Side-chain swaps in an antibody Fv against a Streptomyces SseB family protein

The target is an SseB family protein from an unclassified Streptomyces, possibly a single domain of it.

Target sequence: MLGEFRRTAVLVPIDPYGGLWSAHQGGVRWICAFSNEETLARFARTLEDAHRTWEYRTILGARLLDVLVPKLGVPAGVALDAGSEEGVLFPPVEGVVPASAVVDLGGGK

Starting Fv, numbered sequentially along each chain: VH: QVQLVQSGAEVKKPGSSVKVSCKTSGGRFSNAMINWVRQAPGQGPEWMGRVYTSVDYTNYAQKFQGRITITADKSTSTAYMELSSLTSEDTAIYYCARASFAILPFGFGYWGQGTLVTVSS VL: QSVLTQPPSASGTPGQRVTISCSGSSSNIGSNGVNWYQHLPGTAPKLLMSSNNKRASGVPARFSGSKSGTSASLAISGLRSEDEADYYCASVDYSGFTNVFGGGTKLTVL

A model of the two together, with the target as the first chain:
């Protein structure tokens, strides 16, 4: 799962200020990423502004986890394909993000 | 439709361990976030921990750290929770729950039927 | 002792509006969303509301939720006898990504 994600290019919506669109849940900022335009459109339909035109960047999963997550400076992870039961969470834990971005979630592998 | 089916009720002696199973069906197990919650008589629910099956990572409530182990077997789509050093205070109904991802990555949308564990001497 | 505080009981008559409060702290409700669960004894709990005010699939519009500061509220309008159940609020505590629950409110429909 993780290795496949890291080798996959994903769509990341861009907010009006040029930043990565994200949602805050459980003390973690979740960067919302999508496998393709269909999964992005499905997510967009769950929002109040379903008619909004989505601008996005295509980013390698590994770059998202290794470079962009650490740059946020807050506890952050990736939510792939939110709005679908096929979605996947990549939490900010050891083995998923670089050591500098790891957050202690009170457990371990 | 996602379903979670738990193992049957258990009666245990103090100091022993219990391992409760949670078999899932109707969904993809490789991307699951499976949580364990217990409810003792006359008490509210108490979250015990979770496993992220996508990355094989576990997160435990501090209260249970050191005596709880949560695992997942992807080949059988089954999660397990083992609690050791049982006391009478561990008598409760134990639930597994899968987080719903349809809206946000938070909220337990699918629950097992519960497993009663009774600890008595 | 539950982390989140709820009244232990609530009651109403059919057709009335009833509210169930939930009180937490800055590290949970104050910083995170609130979920609500309906629990009928002898059955599995059911997710009723997520993210404060988002009804789960199949939940009637007469259920609504809100959050203000470190408190949340579940409201049930047009109360029906089938609404008689235990109701639990839940949230995530910031410091450990732990889930925390209320002690529950037993709703009786008179």
């Amino acid at each position: 799962m993780l290795g496949e994600f890291r080798r996959t290019a994903v769509l990341v919506p861009i907010d009006p200020y040029g930043g990565l669109w994200s949602a805050h849940q459980g003390g973690v900022r979740w960067i919302c990423a999508f496998s393709n335009e269909e999964t992005l459109a499905r997510f967009a339909r769950t929002l109040e502004d379903a008619h909004r035109t989505w601008e996005y960047r295509t980013i390698l999963g590994a770059r998202l986890l290794d470079v962009l997550v650490p740059k946020l400076g807050v506890p952050a992870g990736v939510a792939l394909d939110a709005g679908s039961e096929e979605g996947v969470l990549f939490p900010p834990v050891e083995g998923v993000v670089p050591a500098s971005a790891v957050v202690d979630l009170g457990g371990g592998k | 439709q996602v379903q979670l089916v738990q193992s049957g009720a258990e009666v245990k002696k103090p100091g022993s361990s219990v391992k409760v199973s949670c078999k899932t069906s109707g969904g993809r197990f490789s991307n699951a976030m499976i949580n364990w919650v217990r409810q003792a008589p006359g008490q509210g629910p108490e979250w015990m921990g979770r496993v992220y099956t996508s990355v094989d990572y576990t997160n435990y409530a501090q209260k249970f750290q050191g005596r709880i182990t949560i695992t997942a077997d992807k080949s059988t789509s089954t999660a397990y929770m083992e609690l050791s050093s049982l006391t009478s205070e561990d008598t409760a109904i134990y639930y597994c729950a899968r987080a719903s991802f349809a809206i946000l990555p938070f909220g337990f949308g699918y629950w097992g039927q519960g497993t009663l564990v009774t600890v008595s001497s | 002792q539950s982390v989140l505080t709820q009244p232990p009981s609530a009651s109403g008559t059919p057709g009335q509006r009833v509210t169930i409060s939930c009180s937490g702290s800055s590290s949970n409700i104050g910083s995170n969303g609130v979920n609500w669960y309906q629990h009928l004894p002898g059955t599995a709990p059911k997710l009723l509301m997520s993210s404060n005010n988002k009804r789960a699939s199949g939940v009637p519009a007469r259920f609504s939720g809100s959050k203000s500061g470190t408190s949340a509220s579940l409201a049930i309008s047009g109360l029906r006898s089938e609404d008689e159940a235990d109701y639990y609020c839940a949230s995530v505590d910031y410091s450990g990504f732990t889930n925390v629950f209320g002690g529950g409110t037993k709703l009786t429909v008179l």

All structures and outcomes here are computed from models of the binding interface, not measured.

Trial 1. Heavy F101L/L104G/P105L is made on the starting design, the first template. Phe101 packs against target Ala79, Ala82 and Gly87 to Leu89, Pro105 meets target Gln25, and Leu104 has no steady partner. Predicted binding is essentially unchanged, and the template stays. Leu101 loses Ala79, Leu105 adds target Trp30, and some hydrogen bonds to target Glu85 and Gly87 disappear, so gains and losses may cancel.

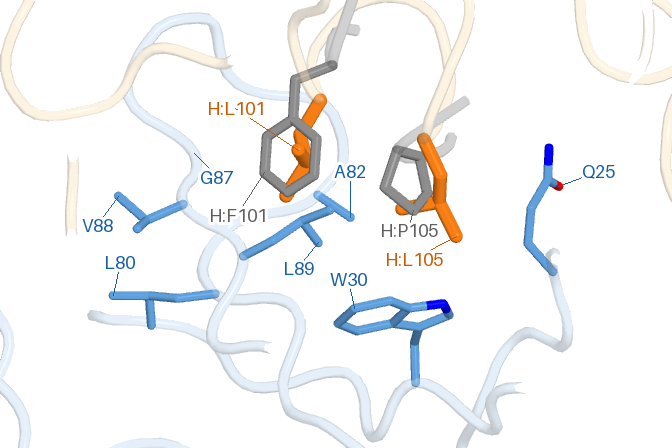
Heavy F101L/P105L near target Gln25, Trp30 and Leu89, with old side chains gray, new ones orange and target residues blue. These views use one predicted model apiece and draw its polar contacts as dashes; only those that persist from model to model count as bonds in the text.

Trial 2. Heavy P105L alone replaces the proline beside target Gln25. The variant ranks lower. Leu105 finds no steady contact, and hydrogen bonds to target Leu89 and Glu85 are lost elsewhere. Unlike in trial 1, leucine misses Trp30, suggesting that its fit depends on its surroundings.

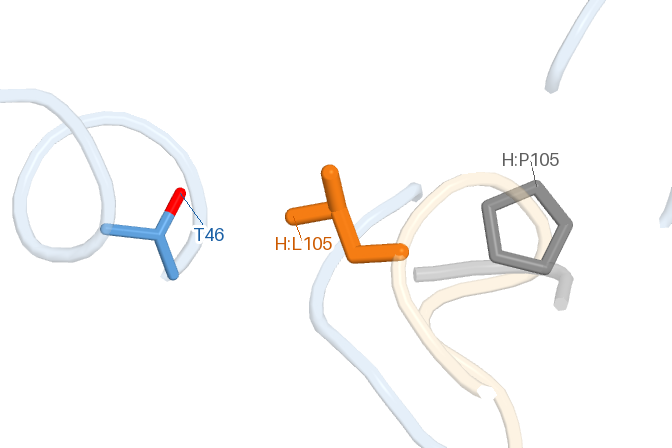
Heavy P105L and target Thr46, with the old binder overlaid on the new pose.

Trial 3. Heavy S100N accompanies light N32H/S51T. Ser100 hydrogen-bonds to target Glu85 and Asn32 to the backbone of target Gly26, while Ser51 makes no lasting contact. The modelled interface deteriorates sharply, and no reliable pose emerges. Larger side chains may misalign both hydrogen bonds, though no swap can be singled out.

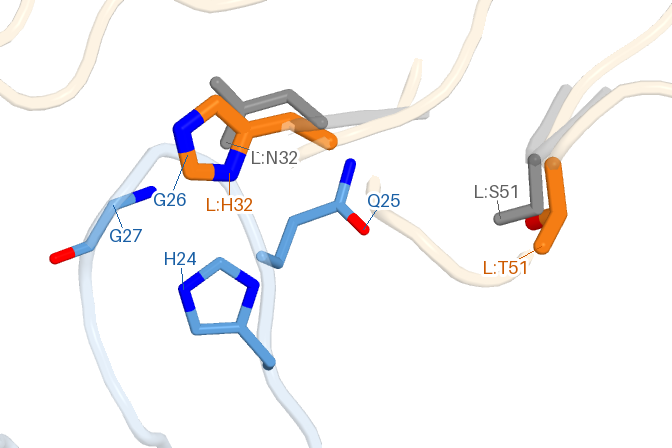
Light N32H/S51T overlaid on the earlier pose, near target His24 to Gly27.

Trial 4. Heavy N31V/D56T/Y57H alters Asn31, which hydrogen-bonds to the target backbone from Glu85 to Gly87, and Tyr57, which packs on target Val93, Leu105 and Gly108. Asp56 has no steady partner. Predicted affinity decreases greatly, with no dependable placement of the antibody. Valine cannot make the amide's hydrogen bonds and histidine offers less nonpolar surface; either could be responsible.

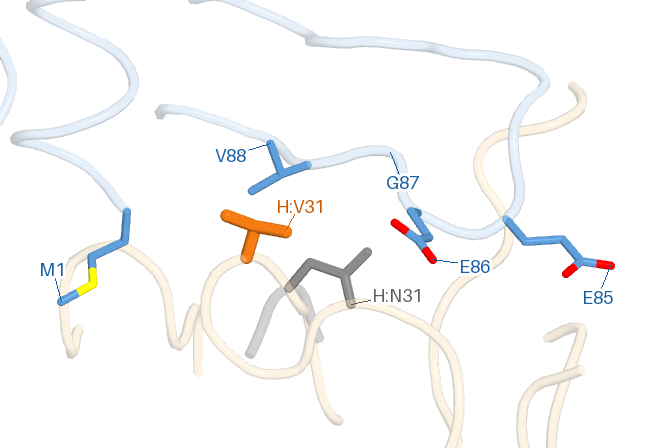
Heavy N31V beside target Met1 and Glu85 to Val88.

Trial 5. Heavy Y57I changes only the tyrosine against target Val93, Leu105 and Gly108. The swap is predicted to be severely damaging, leaving the pose uncertain. Hydrophobicity alone seems insufficient: a short, branched side chain probably cannot span the surface the ring covers.

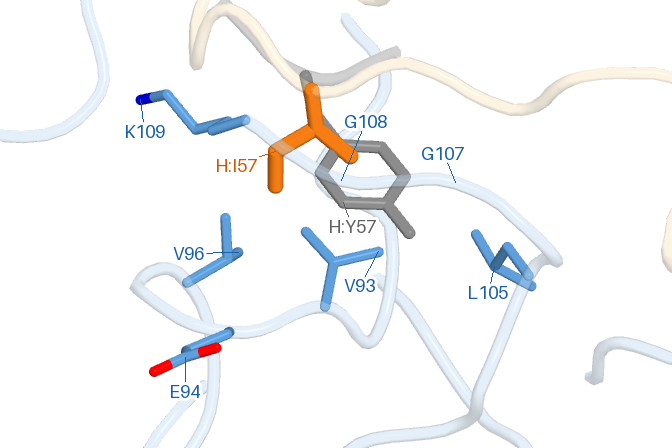
Heavy Y57I overlaid on the earlier pose, near target Val93, Leu105 and Gly108.

Trial 6. Heavy Y52F/R98G is combined with light N32L. Tyr52 rests on target Pro91, Arg98 grazes target Glu85, and Asn32 bonds to the target Gly26 backbone. The variant ranks far lower and yields no trustworthy complex. Leucine cannot supply that hydrogen bond, and glycine may loosen the base of heavy CDR3, but these effects are not separated.

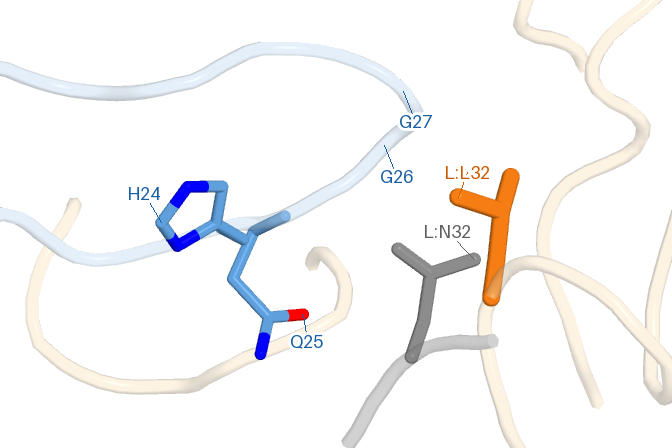
Light N32L beside target His24 to Gly27.

Trial 7. Heavy R28E reverses the charge of an arginine that forms a salt bridge with target Glu86. Predicted binding is greatly reduced, and the model settles on no convincing pose. The likely cause is repulsion between the new carboxylate and the acidic Glu85 and Glu86 of the target.

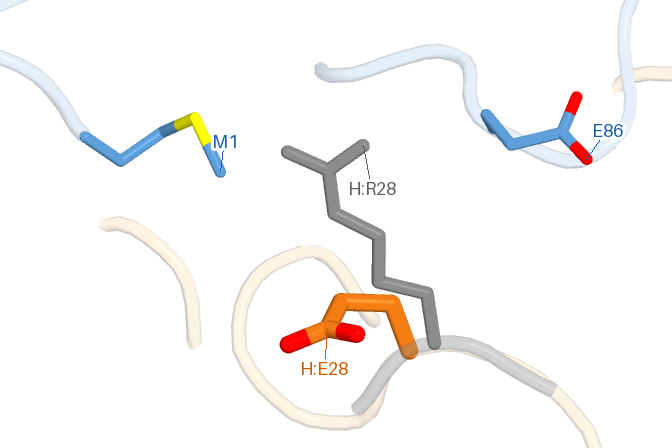
Heavy R28E with target Met1 and Glu86.

Trial 8. Heavy Y52F alone removes the hydroxyl from the ring on target Pro91. The modelled interface improves, and this variant becomes the template. Phe52 packs on target Leu89 as well as Pro91, although heavy Ala102 loses its backbone bond to target Glu85. A wholly nonpolar ring probably suits this hydrophobic patch, which points to the other swaps as the problem in trial 6.

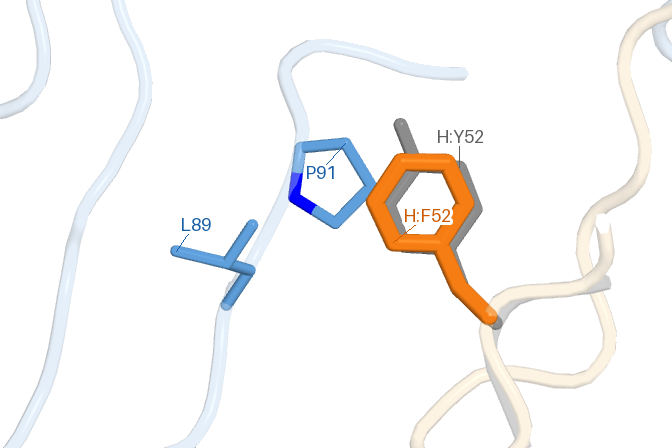
Heavy Y52F with target Leu89 and Pro91.

Trial 9. In heavy Y57W/P105I/F106Y, the outgoing Tyr57 covers target Val93, Leu105 and Gly108, and Pro105 touches target Gln25. Phe106 packs on target Leu89 and bonds through its backbone to Gln25. Predicted affinity decreases steeply, and the binding mode is unresolved. Added bulk or a hydroxyl near Leu89 may interfere, but the contacts cannot identify the cause.

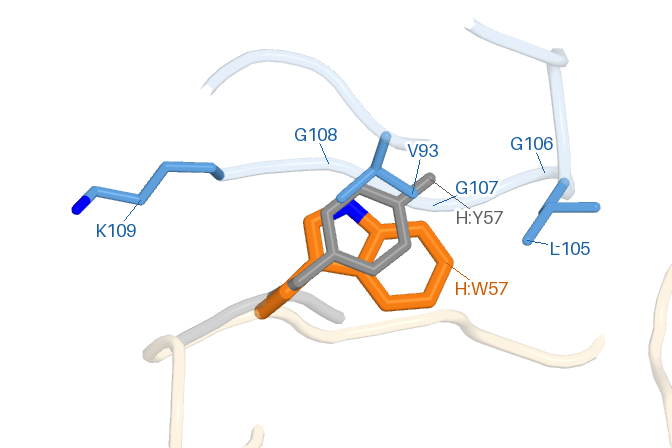
Heavy Y57W near target Val93 and Leu105 to Lys109.

Trial 10. Heavy N59Y/Y110P is paired with light Y94Q. Asn59 packs on target Leu105 and bonds to its backbone, Tyr110 packs on and bonds to target Glu85, and Tyr94 lies against target Gly27. The set is predicted to be highly damaging. Tyr59 keeps only the packing, Gln94 makes marginal contact, and Pro110 leaves Glu85, as do the hydrogen bonds from heavy Ser100 and Phe101. Losing this network around Glu85 is a plausible explanation.

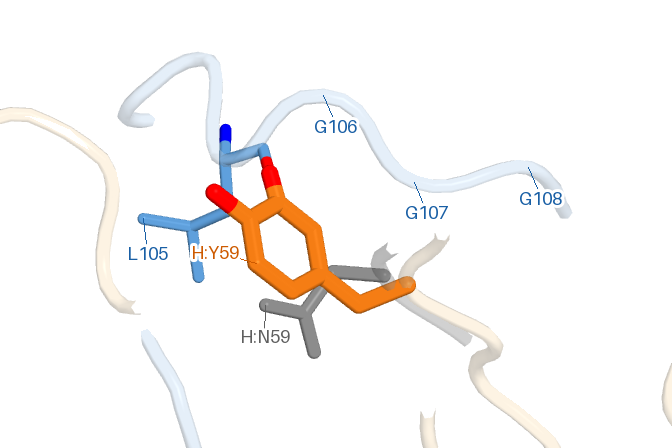
Heavy N59Y beside target Leu105 to Gly108.

Trial 11. Heavy N31L/Y57M comes with light D93H. Asn31 bonds to the target backbone from Glu85 to Gly87 and packs on Met1 and Val88. Tyr57 covers target Val93, Leu105 and Gly108, and Asp93 brushes target Gly26. The design ranks much lower, without a credible pose. As in trial 4, both the amide at heavy 31 and the tyrosine at heavy 57 are gone, and either loss might suffice.

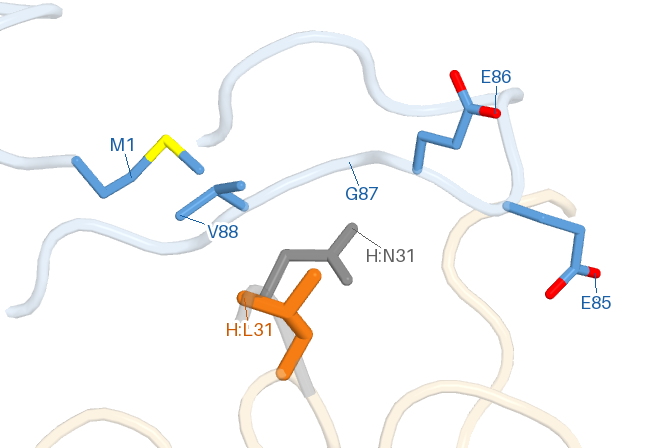
Heavy N31L beside target Met1 and Glu85 to Val88.

Trial 12. Heavy P105L joins light V92M/Y94S. Pro105 contacts target Gln25, Val92 contacts Gln25 and Gly26, and Tyr94 contacts Gly27. Predicted affinity increases, and all three swaps enter the template. Met92 packs on Gly26, Leu105 and Ser94 only skim the target, and heavy Tyr60 gains target Gly108, while backbone bonds to Glu85 and Gln25 are lost. These contacts do not readily explain the gain.

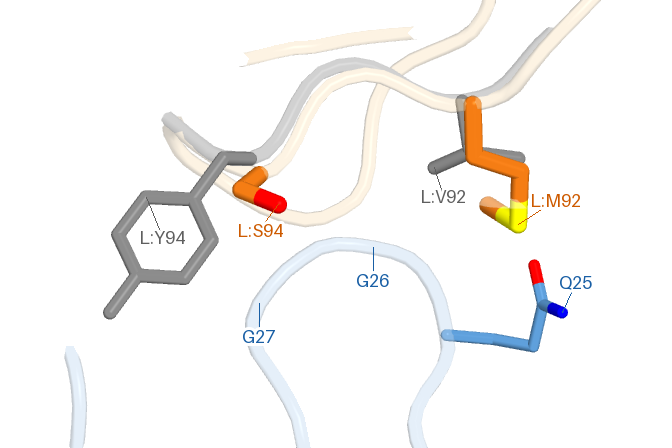
Light V92M/Y94S beside target Gln25, Gly26 and Gly27.

Trial 13. Light N32D/N53Y/M92S replaces Asn32, bonded to the target Gly26 backbone, Met92, packed on Gly26, and Asn53, which has no steady contact. Predicted binding is reduced. Asp32 keeps a bond to Gly26 and packs on target Gln25, Ser92 bonds to Gln25, and Tyr53 grazes target Glu48. The new polar contacts may not repay the cost of partly burying a charge or losing methionine's packing.

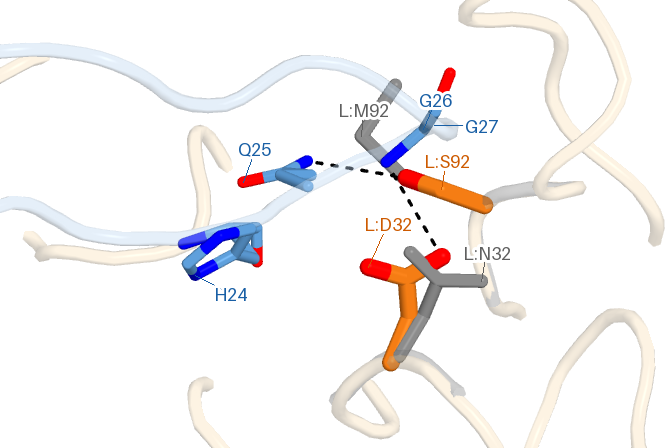
Light N32D/M92S beside target His24 to Gly27.

Trial 14. Heavy F101L alone replaces the ring against target Ala79, Ala82 and Gly87 to Leu89. The swap is predicted to be tolerated, with no clear gain, and is not kept. Leu101 loses both alanines but retains the other packing and forms a backbone bond with target Gly83. As trial 1 suggested, aromaticity appears dispensable here.

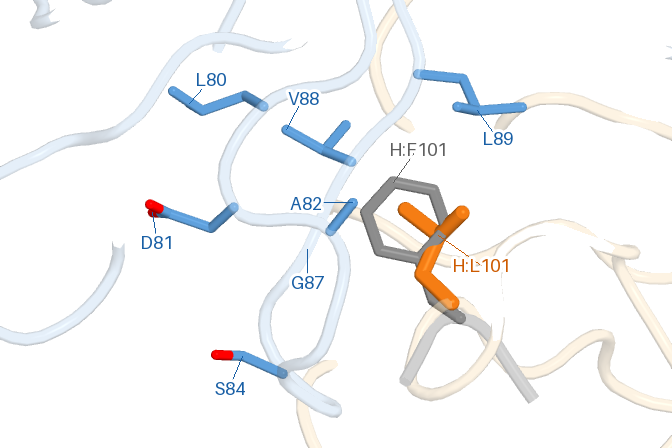
Heavy F101L among target Ala82, Gly87, Val88 and Leu89.

Trial 15. Heavy N59Y/F101V is combined with light G96E. Asn59 packs on target Leu105, Phe101 fills the site around target Ala79, Ala82 and Gly87 to Leu89, and Gly96 lightly touches target Gly26 and Leu105. The modelled interface deteriorates. Tyr59 bonds to the Leu105 backbone and reaches target Gly106 and Gly107, but heavy Tyr60 loses Gly106 and Gly108. Val101 misses Ala79, and Glu96 only brushes Leu105. Tyr59 may displace its neighbour, though the other swaps could also contribute.

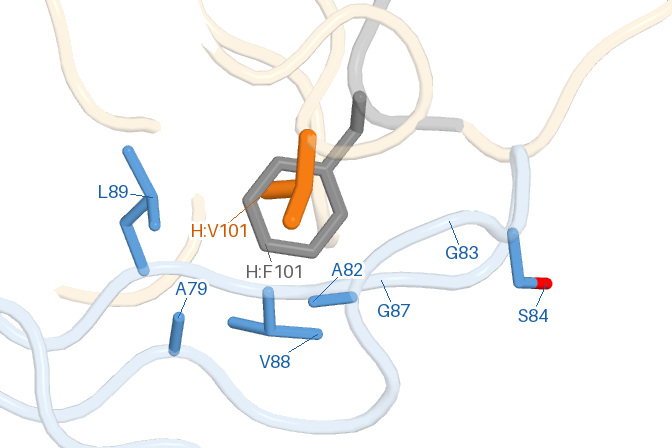
Heavy F101V among target Ala79, Ala82 and Gly87 to Leu89.

Trial 16. Heavy N59S accompanies light K54Y/S94Y, which restores the original Tyr94. Asn59 packs on target Leu105, Lys54 grazes target Thr46, and Ser94 skims target Gly26 and Gly27. The combination is predicted to be advantageous and becomes the template. Ser59 packs on Leu105 and Gly106, while Tyr54 remains peripheral. Light Tyr94 and Gly96 form backbone bonds with Gly27 and Gly26, respectively, and heavy Leu104 reaches target Cys32. Closer seating of the loops may explain the gain, which no single swap can claim.

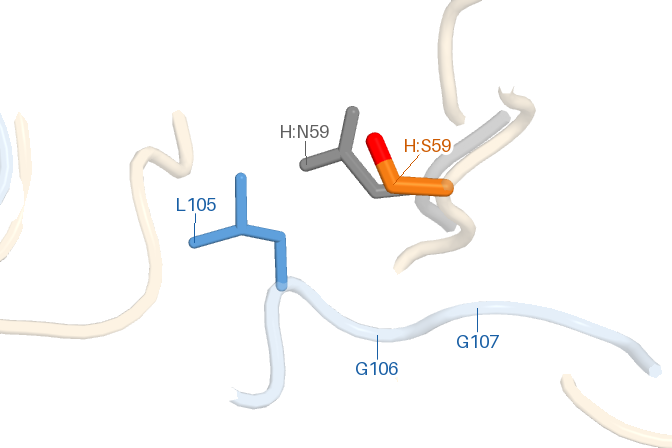
Heavy N59S beside target Leu105, Gly106 and Gly107.

This design is the best overall. It carries heavy Y52F/N59S/P105L and light K54Y/V92M, has a confidently predicted interface, and ranks far higher than the start.

Final Fv: VH: QVQLVQSGAEVKKPGSSVKVSCKTSGGRFSNAMINWVRQAPGQGPEWMGRVFTSVDYTSYAQKFQGRITITADKSTSTAYMELSSLTSEDTAIYYCARASFAILLFGFGYWGQGTLVTVSS VL: QSVLTQPPSASGTPGQRVTISCSGSSSNIGSNGVNWYQHLPGTAPKLLMSSNNYRASGVPARFSGSKSGTSASLAISGLRSEDEADYYCASMDYSGFTNVFGGGTKLTVL

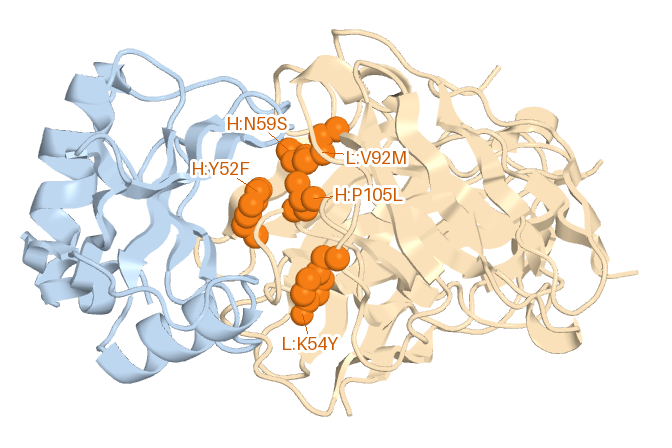
The final complex, with the target pale blue, the binder pale orange and side chains that differ from the start as orange spheres.

The predictions favor nonpolar cover over target Leu89, Pro91 and Val93: phenylalanine at heavy 52, phenylalanine or leucine at heavy 101, and tyrosine at heavy 57, where every variant with a replacement ranks far lower. Around target Glu85 to Gly87, they favor keeping the hydrogen-bonding heavy Asn31, Ser100 and Tyr110. The target's glycine-rich loops appear to suit close backbone contact, with light Asn32, Tyr94 and Gly96 at Gly26 and Gly27, and heavy Tyr60 at Gly106 beside a small Ser59. The clearest swaps to avoid are isoleucine at heavy 57 and glutamate at heavy 28, although the Arg28 salt bridge is not among the final contacts. Leucine at heavy 105 is context-dependent, and preferences drawn from combined swaps remain tentative.